The target is a RelE/ParE family toxin of a type II toxin-antitoxin system from Sphingorhabdus.

Target sequence: MADVSFSNAAVADLSAIDEYSLAQFGEEIGEAYMYGFDKAFALLRDYPLVGSEAFQYGKNYRCMMHRKHRIFYVVDKDMVLIMRILHHAVDSKRALREVSK

Starting nanobody, numbered sequentially along the chain: QVQLVESGGGLVQAGDSLTLSCAASGRLFRFNAMGWFRQHPGKEREFVASISWDGRSTYYADSVKGRFTISRDDVKNMVYLQMNSLKPEDTAVYYCAAAWGLNPLRSAEEYNYWGQGTQVTVSS

Predicted structure:
Amino acid sequence: MADVSFSNAAVADLSAIDEYSLAQFGEEIGEAYMYGFDKAFALLRDYPLVGSEAFQYGKNYRCMMHRKHRIFYVVDKDMVLIMRILHHAVDSKRALREVSK
Amino acid sequence: QVQLVESGGGLVQAGDSLTLSCAASGRLFRFNAMGWFRQHPGKEREFVASISWDGRSTYYADSVKGRFTISRDDVKNMVYLQMNSLKPEDTAVYYCAAAWGLNPLRSAEEYNYWGQGTQVTVSS
Repeated sequence: MADVSFSNAAVADLSAIDEYSLAQFGEEIGEAYMYGFDKAFALLRDYPLVGSEAFQYGKNYRCMMHRKHRIFYVVDKDMVLIMRILHHAVDSKRALREVSK
Repeated sequence: QVQLVESGGGLVQAGDSLTLSCAASGRLFRFNAMGWFRQHPGKEREFVASISWDGRSTYYADSVKGRFTISRDDVKNMVYLQMNSLKPEDTAVYYCAAAWGLNPLRSAEEYNYWGQGTQVTVSS
């Protein structure tokens, strides 16, 4: 079972998704969407390698889809760092370069 | 945003048990690790215990290992600190704290949200 943590950018991404979901869909649907992330992160804790390899973004990068978002994360042994949580329409290469700064 | 309110403090005798509660609110509470810290008069806050977002991982300060147990109830949005075999040295104001992330943290600097504190006094 891996240690799972969030980059500062991933925390901001999650907060923005929560705000957007609440505004667009209301409390009930928005809360369900956010609890889906709870399940997704639990899956990564138990199965860090379940996402697709995403070498184009860096060493040990992997990507997992959760509905309309991609969860980008790095795996090193028993450590998972969630780097970004991006809408599938976002330019991932540009957004991930900004995290490394 | 997470709001935290501690309760359950009071005056007890050495050897007694006491349970502290922390009521948490906020839409994203489930994505927070939780911790308990305490502050003795005139001193800095010190780490007591921490628990991961899903309750599977915990850390304890050496001074409380075997006597204190941290737990969480995500249905009620509560965090608990069960304190057994209390000593006069445990007398302090106890604070509940929350941080973004899934894993327990031991440094006060890593916690983003803090409660107002609850007094625990252990008399000999």

Every structure and every verdict on binding here comes from prediction, not measurement.

The first trial is D54Y, in the binder's CDR2, where D54 forms a salt bridge with target R45. The predicted result is a large loss, and the variant has no reliable pose. Tyrosine is bulky and neutral, so the missing charge pair is a likely cause.

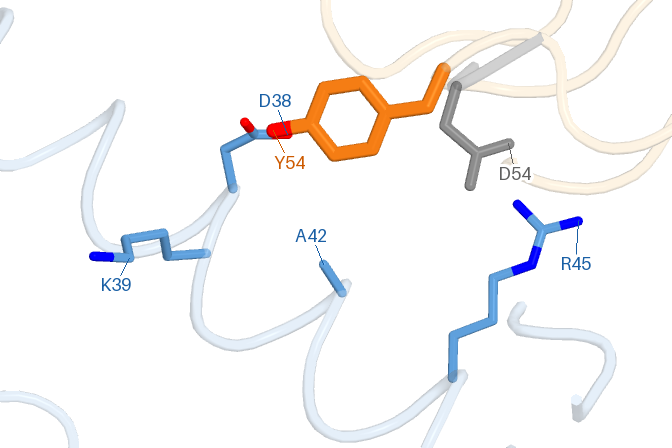
D54Y overlaid on the earlier pose near target D38, K39, A42 and R45, with the old side chain gray, the new orange and the target blue. Each close-up shows one of several predicted models, with close polar atoms joined by dashes; the description keeps to bonds found in a majority of the models.

L28W/R30Y/L102E alters CDR1 and CDR3. L28 rests against target D18 and M34, R30 against target Y35 and D38, and L102 against target F6. Predicted binding worsens sharply, and no dependable pose emerges. Added bulk, a lost positive charge or a carboxylate beside an aromatic ring could each contribute.

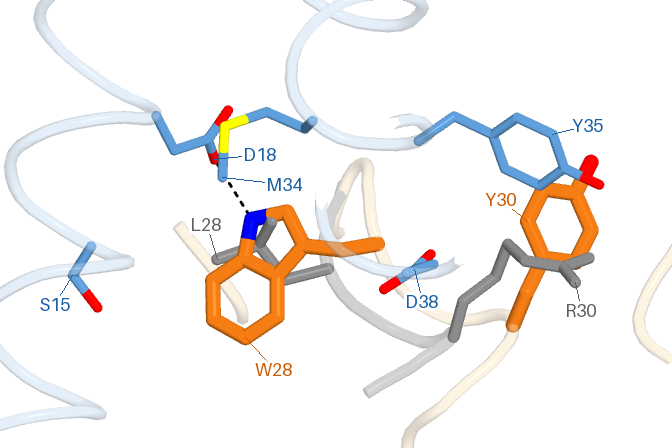
L28W and R30Y near target S15, D18, M34, Y35 and D38.

R30Y alone replaces the arginine that lies against target Y35 and forms a salt bridge with D38. The edit is expected to weaken the complex greatly, and its new contacts are uncertain. A ring apparently cannot replace the charge pair, which could suffice to explain the preceding trial.

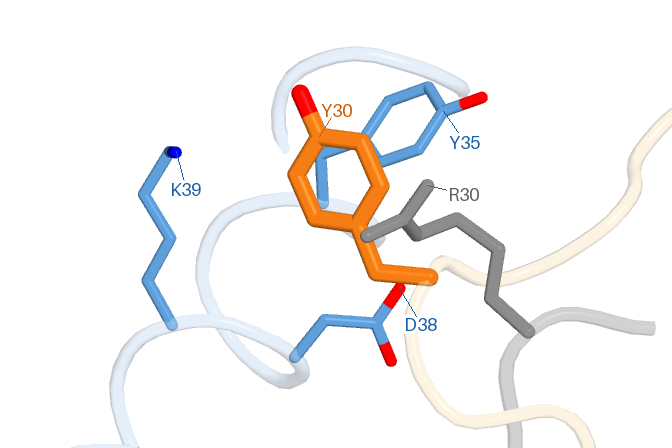
R30Y near target Y35, D38 and K39.

F31M changes a CDR1 ring that touches target L14 and M34. Against the working design, still the starting sequence, it is predicted to be weaker. Methionine remains hydrophobic, and without a trustworthy pose the cause is unclear.

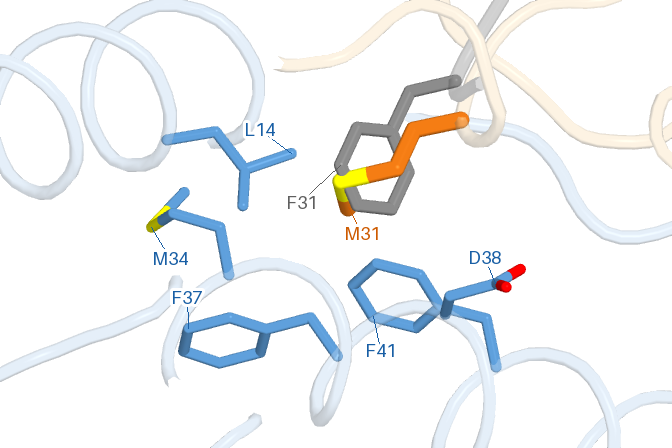
F31M near target L14, M34, F37, D38 and F41.

R27H/F31L/S52Y replaces that ring along with R27, which pairs with target D18 and E31 and touches L22, and S52, which has no steady partner. The binder's modelled hold loosens greatly, and its placement becomes uncertain. Histidine, shorter and mostly neutral, probably sacrifices the salt bridges, though the other edits may share responsibility.

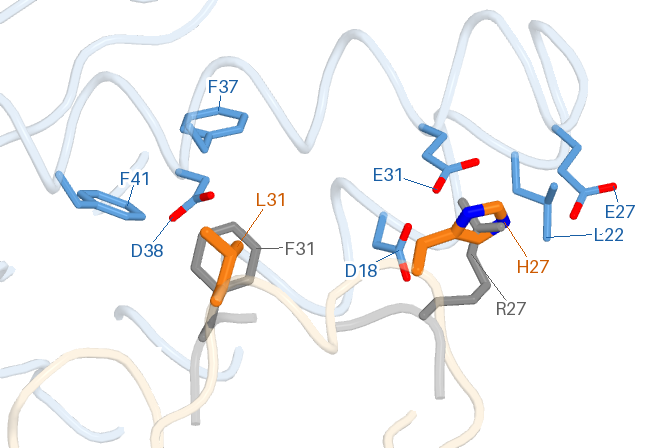
R27H and F31L near target D18, L22, E27, E31, F37, D38 and F41.

R27N/L28I/W53F changes both binder residues touching target D18, plus the CDR2 tryptophan lying against target D38 and F41. The prediction is a loss, with no settled pose. Lost charge, altered branching and a smaller ring cannot be separated here.

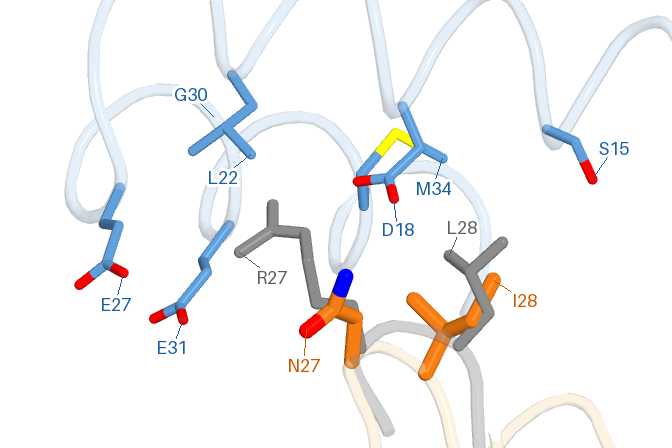
R27N and L28I overlaid on the earlier pose near target S15, D18, L22, E31 and M34.

R27L changes only the arginine that reaches target D18, L22 and E31. Predicted binding worsens, and the new contacts cannot be assigned. Leucine offers hydrocarbon for packing but nothing to a carboxylate, suggesting that charge or reach matters here.

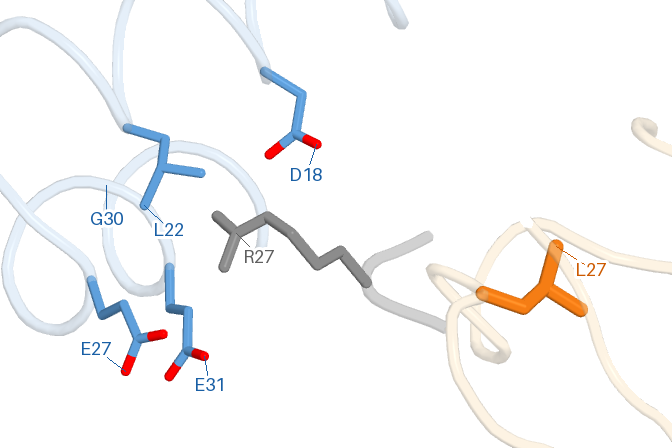
R27L overlaid on the earlier pose near target D18, L22, E27, G30 and E31.

R30L/G101M/N103M replaces the salt-bridge partner of target D38 and two CDR3 residues: G101, with no steady contact, and N103, which grazes target S5. The complex is expected to weaken greatly, and its geometry is unresolved. Losing R30 is a plausible cause, which leaves the methionines hard to judge.

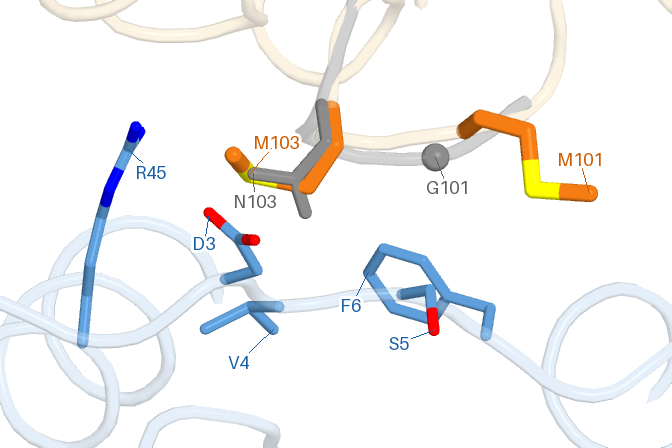
G101M and N103M overlaid on the earlier pose near target D3, V4, S5, F6 and R45.

R30D reverses the charge of the residue touching target Y35 and D38. It is predicted to be far weaker than the working design, with no credible pose. Repulsion from target D38 may contribute, but the feature shared with R30Y is the loss of a long, positive side chain.

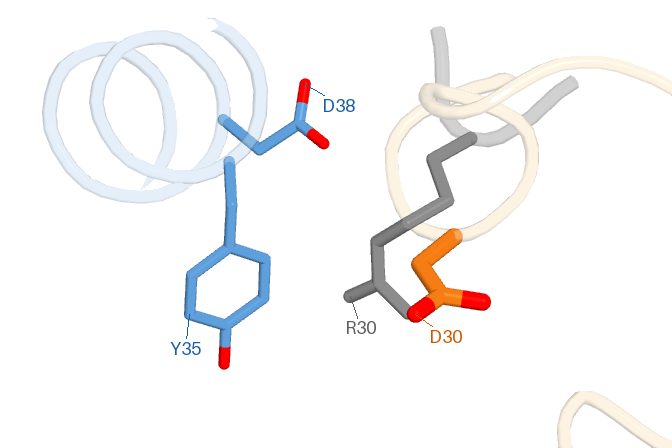
R30D near target Y35 and D38.

W53F/G101L/L102F shrinks the ring beside target D38 and F41, gives the uncontacted glycine a side chain, and enlarges the leucine on target F6. The computed hold loosens greatly, leaving the pose in doubt. Crowding in CDR3 is possible, but no edit is isolated.

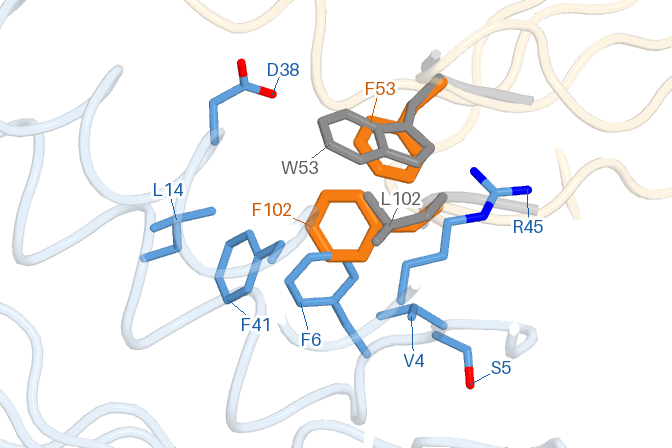
W53F and L102F overlaid on the earlier pose near target V4, F6, L14, D38 and F41.

F31W/S52K/L102W enlarges the side chains touching target L14, M34 and F6, and adds a charge at the binder's uncontacted position 52. The prediction is a large loss, without a reliable pose. The tryptophans may be too bulky, although the lysine could also matter.

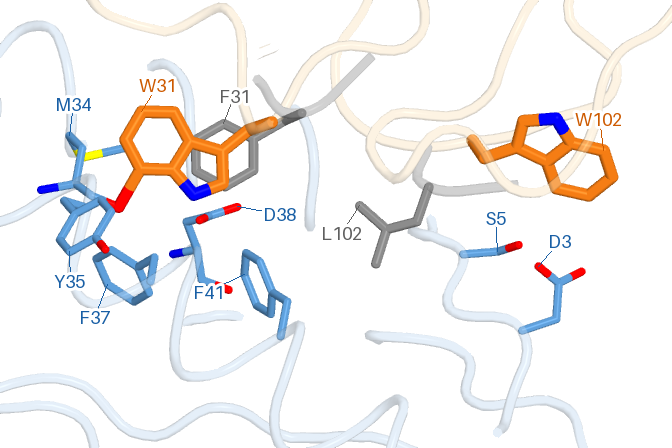
F31W and L102W near target D3, S5, M34, Y35, F37, D38 and F41.

G101H puts an imidazole on the CDR3 glycine, which has no steady target contact. Predicted binding improves greatly, and this becomes the working design. H101 lies along target D3, V4 and S5, hydrogen bonding to D3 and the backbone of V4. In CDR1, R27 gains packing against target D18, and L28 against target L14 and S15. Histidine probably suits this strand because its flat ring can both cover the surface and satisfy polar groups.

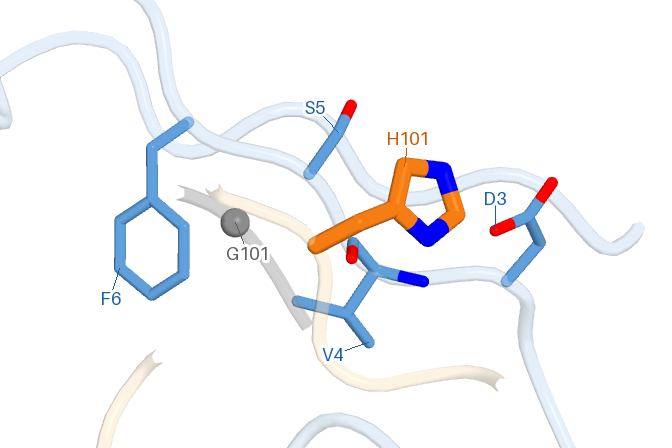
G101H near target D3, V4, S5 and F6.

W53S removes the ring that now touches target D38 and A42. It is expected to leave the complex about as strong, and is not kept. S53 has no steady contact, and binder R30 loses a hydrogen bond to the backbone of target M34. These interactions apparently bring little net benefit.

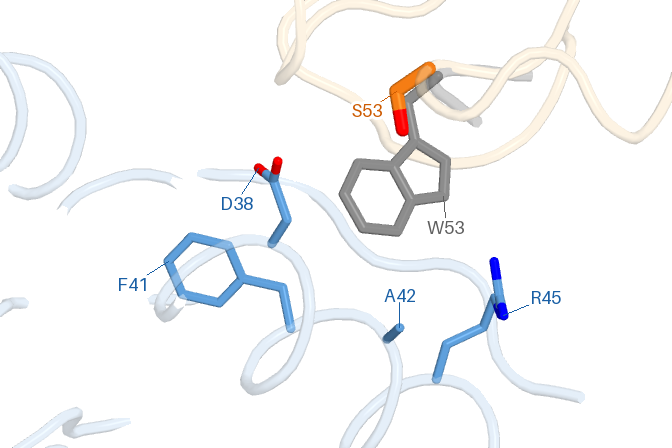
W53S near target D38, F41, A42 and R45.

A108P changes a CDR3 alanine with no steady target contact. It is predicted to be roughly equivalent to the working design, which stays. Proline also finds no partner, though binder W100 gains a backbone hydrogen bond with target F6. An extra modelled bond need not mean stronger binding.

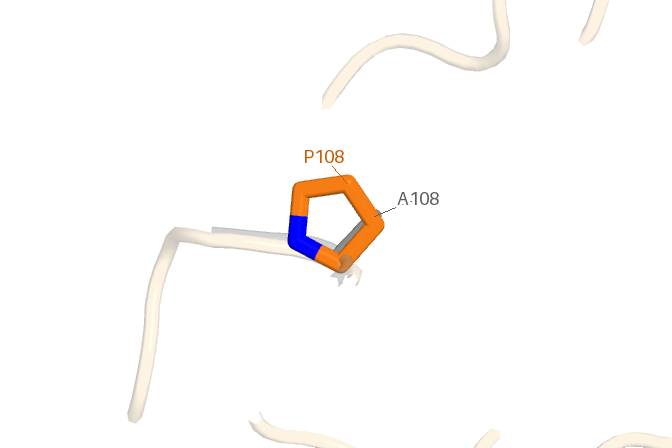
A108P, with no target residue close enough to draw.

A33S/W100Y/N112Q changes the CDR3 tryptophan on target F6, V11 and L14, and two residues without steady contacts. The predicted hold is essentially unchanged, and the edits are set aside. Y100 keeps target F6 and V11, while Q112 brushes target N8. Binder F31 gains target L14 and binder R27 loses target L22, so small shifts may cancel.

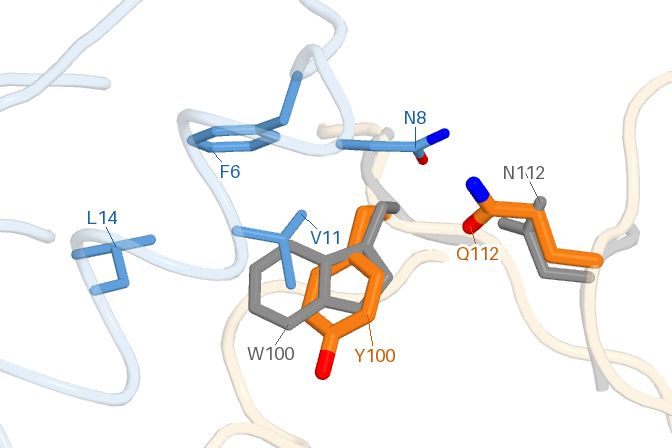
W100Y and N112Q near target F6, N8, V11 and L14.

W53S/W100Y/N112Q replaces the tryptophan on target D38 and A42, the tryptophan on target F6, V11 and L14, and the uncontacted N112. The prediction is a gain, and all three edits join G101H in the working design. S53 has no steady partner, Y100 touches target F6 and V11, and Q112 grazes target N8. Binder F31 gains target L14 and M34, while binder R27 leaves target L22 and binder R30 leaves target M34. Smaller side chains may let CDR1 settle differently, but since these edits gave no gain in earlier trials, the credit belongs to the combination.

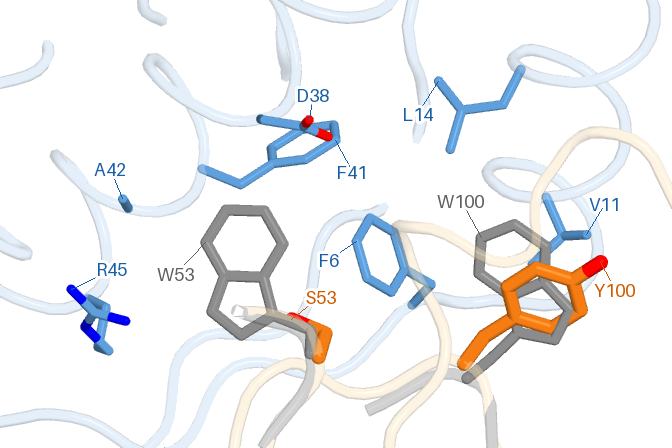
W53S and W100Y near target F6, V11, L14, D38, F41, A42 and R45.

R56G removes a CDR2 side chain with no steady target contact. Predicted binding holds, and the working design keeps R56. Glycine makes no steady contact either, suggesting that this charge contributes little to recognition.

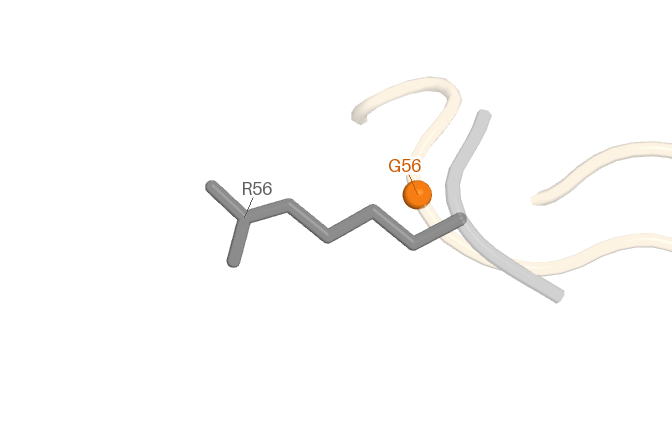
R56G, with no target residue close enough to draw.

L28F enlarges the leucine resting on target L14 and S15. The edit is expected to weaken the complex greatly. F28 keeps both partners and adds target D18, but binder F31 loses target M34. The larger, rigid ring may disturb the fit of CDR1 against the helices.

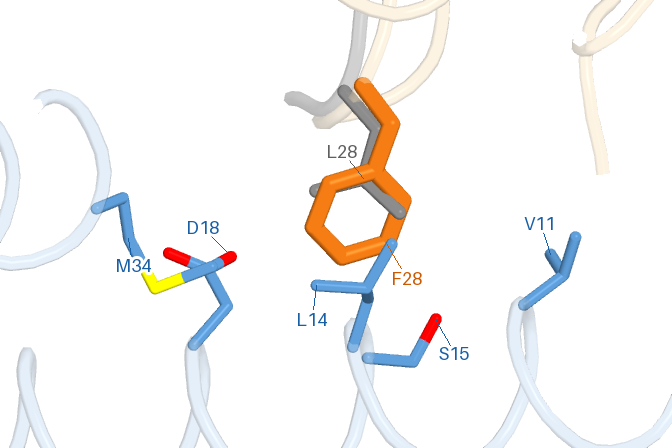
L28F near target V11, L14, S15, D18 and M34.

F31S removes the ring now nestled among target L14, M34, F37, D38 and F41. It is predicted to be about equivalent to the working design, and is not kept. S31 touches only target F6. The contacts do not explain this tolerance, which contrasts with F31M in the starting background.

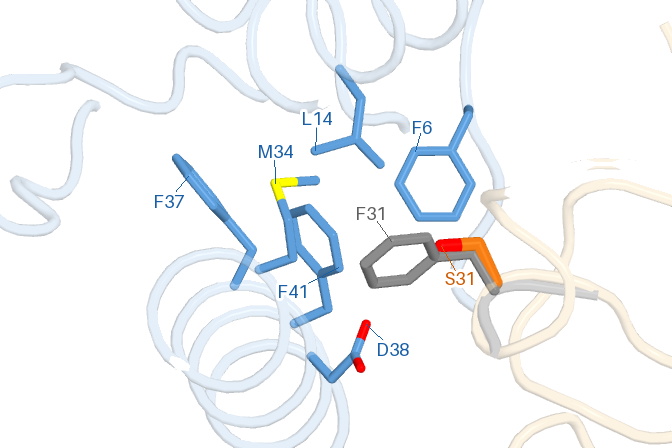
F31S near target F6, L14, M34, F37, D38 and F41.

The best design carries W53S/W100Y/G101H/N112Q. Its interface is confidently modelled, and it is predicted to bind far better than the start.

Final sequence: QVQLVESGGGLVQAGDSLTLSCAASGRLFRFNAMGWFRQHPGKEREFVASISSDGRSTYYADSVKGRFTISRDDVKNMVYLQMNSLKPEDTAVYYCAAAYHLNPLRSAEEYQYWGQGTQVTVSS

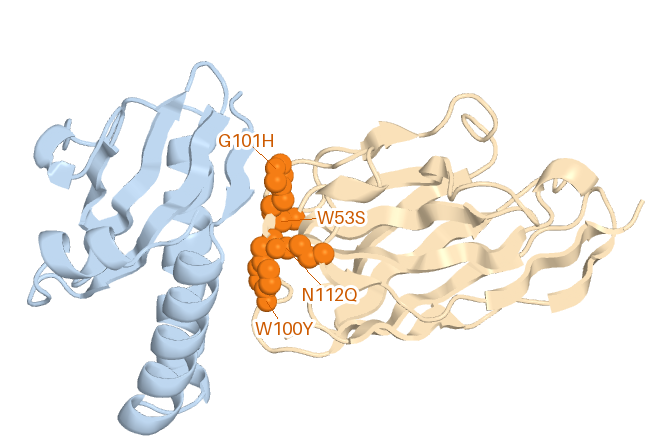
The final complex, with the target pale blue, the binder pale orange and the changed side chains as orange spheres.

The predictions favor a binder that engages the target's N-terminal strand through CDR3. Histidine at binder position 101 gives the clearest gain, combining packing and hydrogen bonds along target D3 to S5. Beside it, L102 pairs its backbone with target V4 and touches target F6 and F41, N103 hydrogen bonds to the backbone of target A2 and V4, and aromatic Y100 covers target F6 and V11. That tyrosine is favored in company with S53 and Q112.

Against the helices, the predictions favor complementary charges: in the final model, binder R27 pairs with target D18, binder R30 with target E31 and D38, and binder D54 with target R45. Leucine suits binder position 28, against target L14 and S15. Binder F31 covers a largely hydrophobic patch, though serine is tolerated there in the final background, and binder positions 56 and 108 accept the edits tried. The changes to avoid are removing those paired charges and placing an aromatic ring at 28. Bulky or acidic residues at 102 and hydrophobic ones at 101 are also suspect, but appear only alongside other edits.